# A helical minibinder for holo-[acyl-carrier-protein] synthase

The surface our binder covers is a hydrophobic patch bordered by arginines, formed by helices and a loop. It belongs to holo-[acyl-carrier-protein] synthase from the Terrabacteria group.

Here is the target: MRSPSAGRAGRPHERPGRMIIGIGVDLCSVEHIGGVIERCGQRFLDRCFTEREQAECGTGPSMVKRYAARFAAKEALMKAVGLGWTGGMRFIDVSVHHSEKGKPSLILEGFAAEYAAGLGATSAHVTLSHEKDMAIAVVILEGP

And here is our 63-residue starting binder: MRIYSFSEMKEIIAEFGSDSGKEALEKFEEKENNGEPFTEGEEEMLEILIMLAEVYEEEFENR

Structure prediction before any mutation:
């Protein structure tokens, strides 16, 4: 049983509820991901990306960098929790959704959600970027 | 369909810079050596690693 000290609200040196539980970063080659999509097709997409992620990545020339960025985000989450590709981790349980204004959100489900919650995480943040052949994602897990 | 040994896959994965993938392969190899079955999740992750490795090898050979 985790038993943090009795509540510390009101102490002058404590702030409510925000600690970094984990941080992860990953770089992903757009060309490599494009090659996997070309060779393995829908099987690769279905193993790694939810239906909603696939819909957001769309079709056409820019889809590959969108997939690469999301792949990087999933790996970054796996690094942030310290488990990597092992245990019960599944790529489809870590997904990226964009708001109407294009802000990315990281959605954890299944084992990934339970494991992160067990570490004390109550929220997850993600940012994505790409340049030339590289996509990058950074994930930060926060908790009380 | 696995056409590479764990040792070969670890070398390929290390070349494209996936420390997490190499670490996972070490754990999968240990389970196989101990006679432990893979879970569905582990089989899924191994399948993904195989796809990444096979494509990386083809790209190297064609360049």
């Amino acid at each position: 049983m985790r038993s943090p000290s009795a509540g510390r609200a009101g102490r002058p040196h404590e702030r409510p509820g925000r600690m970094i539980i984990g941080i992860g970063v990953d770089l992903c080659s757009v060309e490599h991901i494009g090659g996997v999509i070309e060779r393995c097709g829908q099987r690769f997409l279905d193993r790694c990306f939810t239906e909603r992620e696939q819909a957001e990545c769309g079709t056409g020339p820019s889809m590959v960098k969108r997939y690469a960025a999301r792949f990087a985000a999933k790996e970054a989450l796996m690094k942030a929790v310290g488990l990597g590709w092992t245990g019960g981790m599944r790529f489809i349980d870590v997904s990226v959704h964009h708001s109407e204004k294009g802000k990315p959100s990281l959605i954890l489900e299944g084992f990934a959600a339970e494991y992160a919650a067990g570490l004390g995480a109550t929220s997850a943040h993600v940012t994505l970027s790409h340049e030339k052949d590289m996509a990058i994602a950074v994930v930060i897990l926060e908790g009380p | 369909m696995r056409i590479y040994s764990f040792s070969e896959m670890k070398e390929i994965i290390a070349e494209f810079g996936s420390d997490s993938g190499k670490e996972a392969l070490e754990k999968f190899e240990e389970k196989e050596n101990n006679g432990e079955p893979f879970t569905e999740g582990e089989e899924e992750m191994l399948e993904i690693l195989i796809m990444l490795a096979e494509v990386y090898e083809e790209e190297f050979e064609n360049r």

The binder's third helix lies across the target's Phe44, Phe71, Trp85 and Phe91. Every structure and effect we discuss is computed, not measured. Each design mutates the best binder so far, the template, and is compared with it.

## The third helix and the target's Arg39

We begin with E57M and E59P, and the design ranks better. Both lie near the end of the third helix. Glu59 only grazes the target, and neither new residue keeps a contact, so the interface offers no clear explanation. This becomes the template.

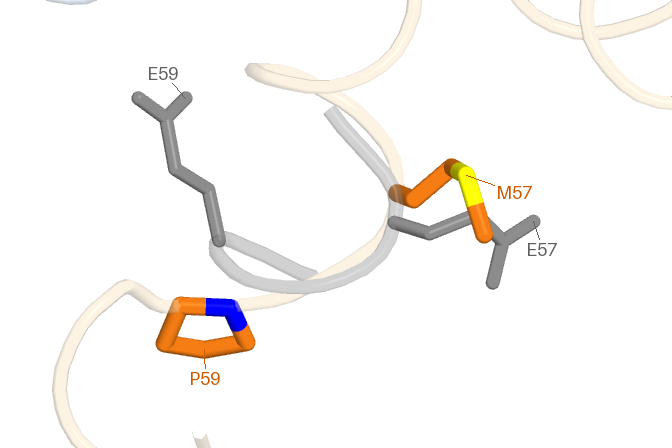
E57M and E59P, with the old binder laid onto the new pose, old side chains gray and new ones orange; target residues, blue in these close-ups, are too distant to appear. Throughout, dashed lines are the polar contacts of just the one model drawn; the text counts only contacts that most of the models share.

With F16Y, G41A and E54D, predicted affinity increases. The shorter Asp54 retains the salt bridge to the target's Arg39, while Tyr16 makes no lasting contact. Ala41 now meets the target's Arg90 and may also steady the third helix. We cannot divide the credit, and all three carry forward.

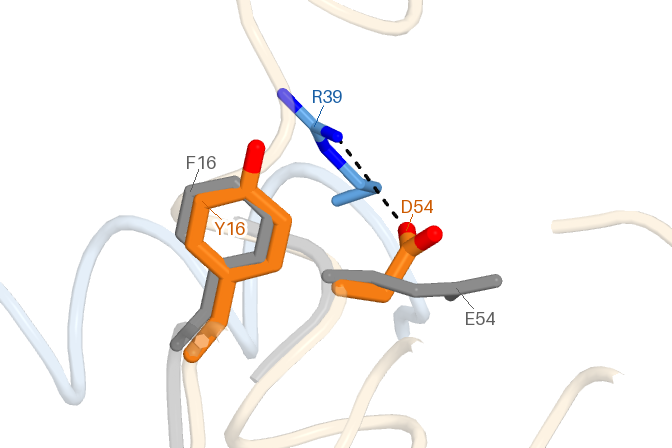
E54D and F16Y, with the target's Arg39.

The pair A24G and D54H is computed to be strongly unfavorable. In the second helix, glycine gives up alanine's contact with the target's Trp85. His54 hydrogen-bonds to the target's Arg39 but loses the salt bridge. Either loss could matter.

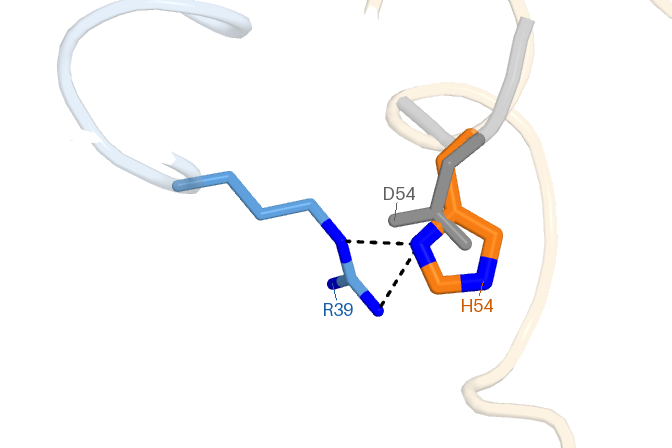
D54H beside the target's Arg39.

## Around the target's Trp85

Next come A24Q and L52Y, which rank far worse. Gln24 keeps the target's Trp85 and adds a hydrogen bond to its Thr86 backbone. Tyr52 still touches the target's His32 and Phe71 but loses Phe44. Perhaps the larger, more polar side chains fit this patch poorly.

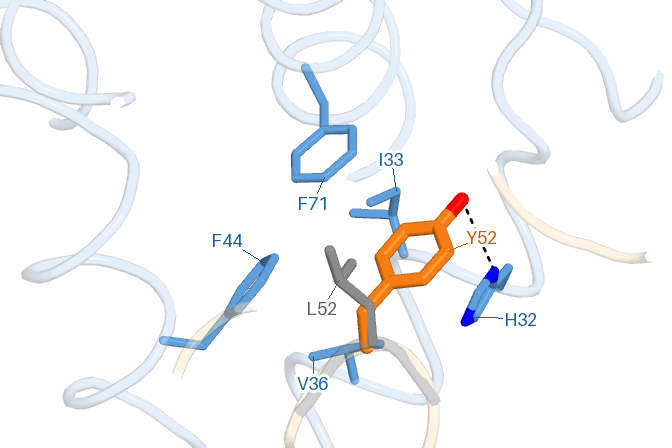
L52Y among the target's His32, Ile33, Val36, Phe44 and Phe71.

For S20H with E42Q, predicted affinity decreases. His20 preserves serine's hydrogen bond to the target's Glu75 and reaches Lys79 and Trp85, while Gln42 bonds to the target's Thr86 backbone. Meanwhile, the binder's Met51 and Leu52 lose contacts, so the gains may come at the center's expense.

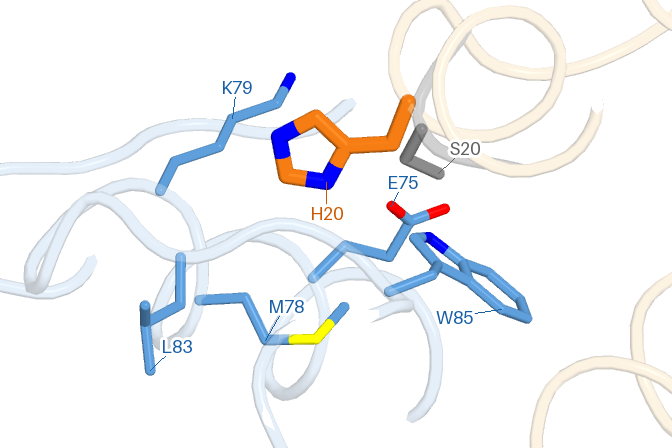
S20H with the target's Glu75, Met78, Lys79, Leu83 and Trp85.

F28L with E61R ranks worse. Leucine loses the binder Phe28's faint touch on the target's Trp85. Position 61, previously out of contact, now puts a positive charge near the target's Arg39, where repulsion is plausible.

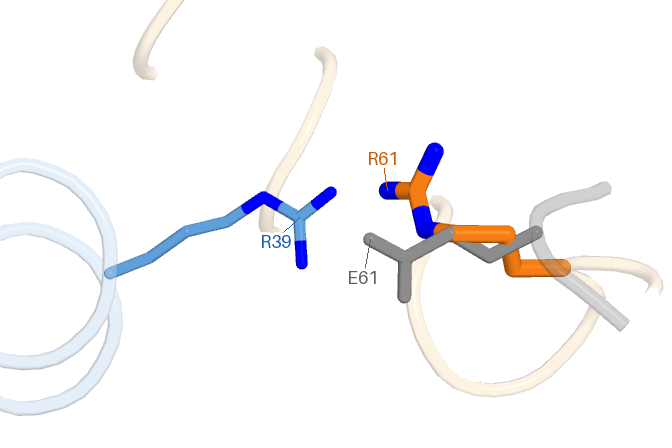
E61R near the target's Arg39.

Now take S20D and P59E, a pair computed to be favorable. Asp20 trades the hydrogen bond to the target's Glu75 for contacts with Lys79 and Gly84, and the binder's Ser18 takes over that bond. Glu59, the starting residue restored, hydrogen-bonds to the target's His32, which the binder's Tyr16 now touches and Leu52 releases. Either mutation may be responsible, and both enter the template.

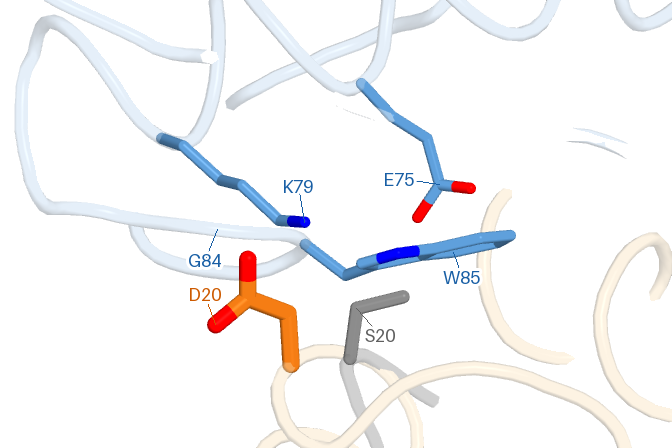
S20D with the target's Glu75, Lys79, Gly84 and Trp85.

When we make A41N and L49Q, predicted affinity decreases sharply. Asn41 stays by the target's Arg90 and gains a hydrogen bond to its Gly88 backbone. Gln49 touches the target's Trp85, as leucine does. Burying an amide in place of a hydrocarbon may cost more than the new bond returns.

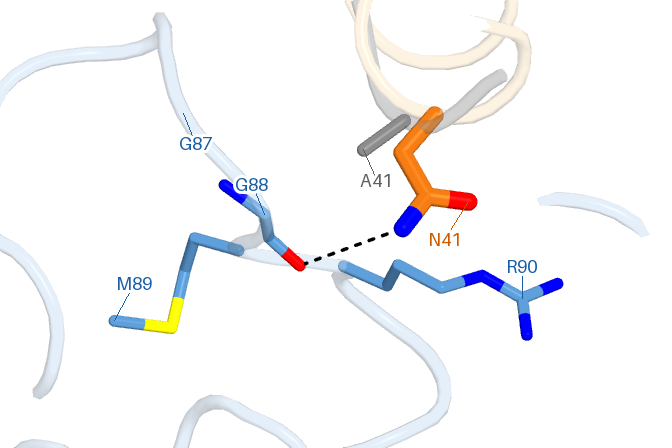
A41N beside the target's Gly87, Gly88, Met89 and Arg90.

## From the target's Arg90 to its His32

E44L with Y56R ranks about the same, and the template stays. Leu44 gives up the salt bridge to the target's Arg90, while Arg56 keeps tyrosine's contact with the target's His32 and adds a hydrogen bond. The effects may cancel, or both may be small. The binder's Tyr16, Ser18 and Asp20 also lose contacts, suggesting those are dispensable.

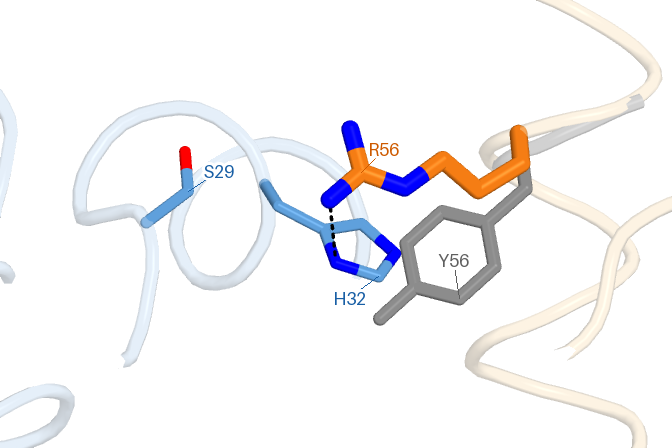
Y56R with the target's Ser29 and His32.

The combination of E44K and L52N is computed to be very unfavorable. The complex cannot be modelled reliably, so we can reason only from the template. There, Glu44 pairs with the target's Arg90 and Leu52 rests against its Trp85. Lysine could repel the former, and asparagine is probably a poor partner for the latter.

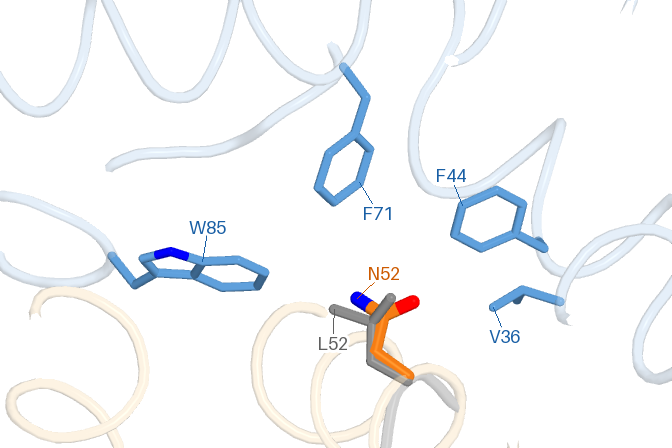
L52N laid onto the template's pose, with the target's Val36, Phe44, Phe71 and Trp85.

With L49G and Y56V, the design ranks worse. Val56 still reaches the target's His32, but Gly49 retains little of leucine's contact with the target's Trp85. Glycine probably leaves a gap and may loosen the helix.

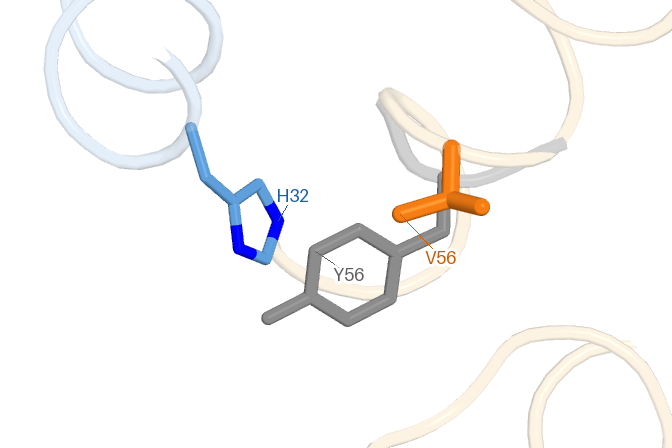
Y56V beside the target's His32.

Try M45A, L49Y and E58V together, and predicted affinity decreases greatly. Met45 spans the target's Met78, Trp85, Met89, Arg90 and Phe91, whereas alanine only brushes Trp85 and Phe91. Val58 forfeits a salt bridge to the target's Arg39. Tyr49 gains hydrogen bonds to the target's Glu75 and Trp85, which apparently do not compensate.

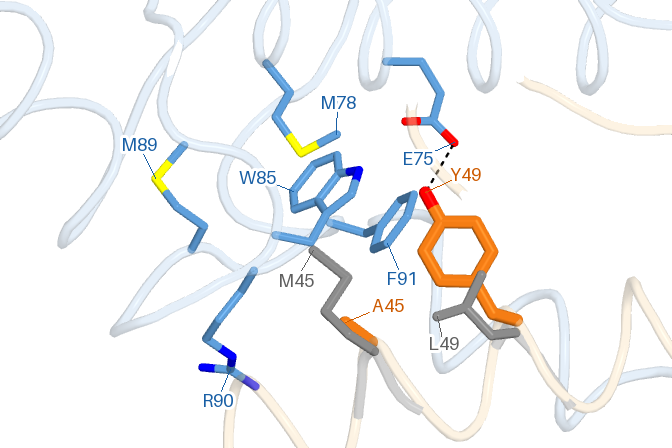
M45A and L49Y among the target's Glu75, Met78, Trp85, Met89, Arg90 and Phe91.

## The polar borders

Y16F and D20T rank far worse. Phe16 loses tyrosine's contact with the target's His32. Thr20 keeps the target's Lys79 and hydrogen-bonds to Glu75 and Trp85, while the binder's Ser18 loses its bond to Glu75. Removing a negative charge near lysine may contribute, but the contacts do not explain so large a drop.

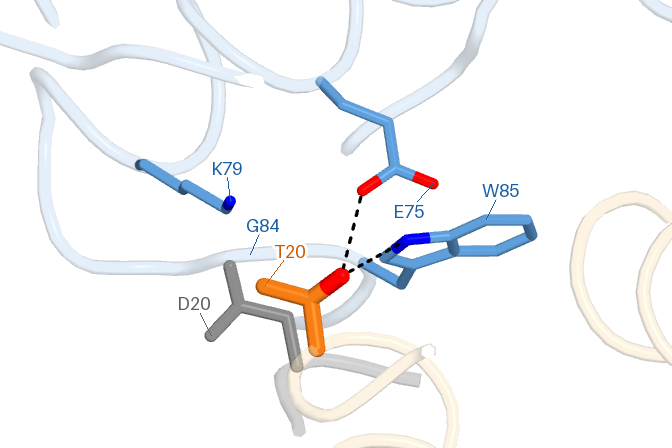
D20T with the target's Glu75, Lys79, Gly84 and Trp85.

The set M51V, Y56F and E58Q is computed to be highly unfavorable. Valine keeps the target's Cys40 and gains Val36, but lacks methionine's reach to Arg43 and Phe44. Phe56 still meets the target's His32, while neutral Gln58 loses the salt bridge to its Arg39. Positions 51 and 58 are the likelier causes.

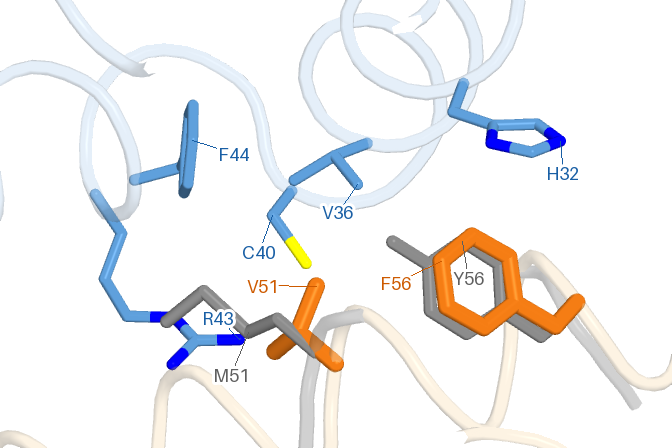
M51V and Y56F with the target's His32, Val36, Cys40, Arg43 and Phe44.

For Y16K and E47R, predicted affinity decreases steeply. Lys16 loses touch with the target's His32. Glu47 forms salt bridges with the target's Arg43 and Arg47, and its replacement sets a positive charge against the latter. That reversal is a plausible explanation, though it is not tested alone.

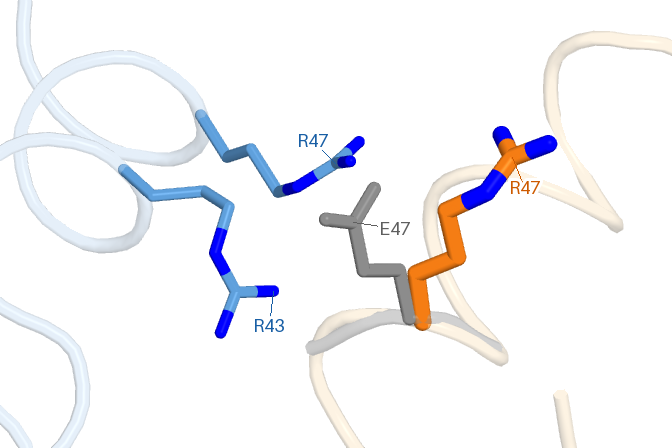
E47R facing the target's Arg43 and Arg47.

E44R together with Y56N ranks far worse. Again, the prediction yields no dependable arrangement. In the template, Glu44 pairs with the target's Arg90 and Tyr56 lies against its His32. Since the design with Leu44 holds level, added repulsion or the change at 56 seems a likelier cause than the missing salt bridge alone.

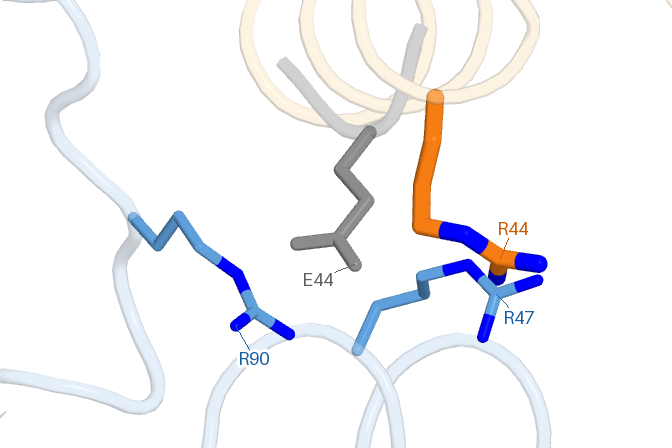
E44R laid onto the template's pose, with the target's Arg47 and Arg90.

## The whole interface

Our best design is the template that emerges from S20D and P59E. It ranks far better than the start, has a confidently predicted interface, and carries F16Y, S20D, G41A, E54D and E57M.

Its sequence is: MRIYSFSEMKEIIAEYGSDDGKEALEKFEEKENNGEPFTEAEEEMLEILIMLADVYMEEFENR

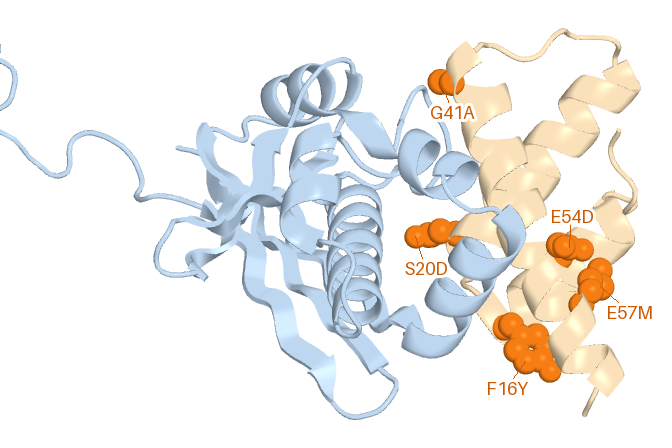
The final complex, with the target pale blue, the binder pale orange and side chains that differ from the start as orange spheres.

So what does this target want? Because the mutations come in groups, each lesson is an inference. The predictions favor a hydrophobic face built from the binder's Met45, Ile48, Leu49, Met51, Leu52 and Val55, covering the target's Trp85, Phe91 and their neighbors. They also favor small alanines at binder positions 24 and 41.

Around that face, they favor acids: the binder's Glu47 opposite the target's Arg43 and Arg47, and its Asp54 and Glu58 opposite Arg39. The binder's Glu44 pairs with the target's Arg90, although a neutral residue there may be tolerated. At the edges, the favored binder places Asp20 by the target's Lys79, and Tyr16, Tyr56 and Glu59 around its His32.

The predictions disfavor positive charges facing the target's arginines, and shrinking the central side chains or making them polar, even when the change brings a new hydrogen bond.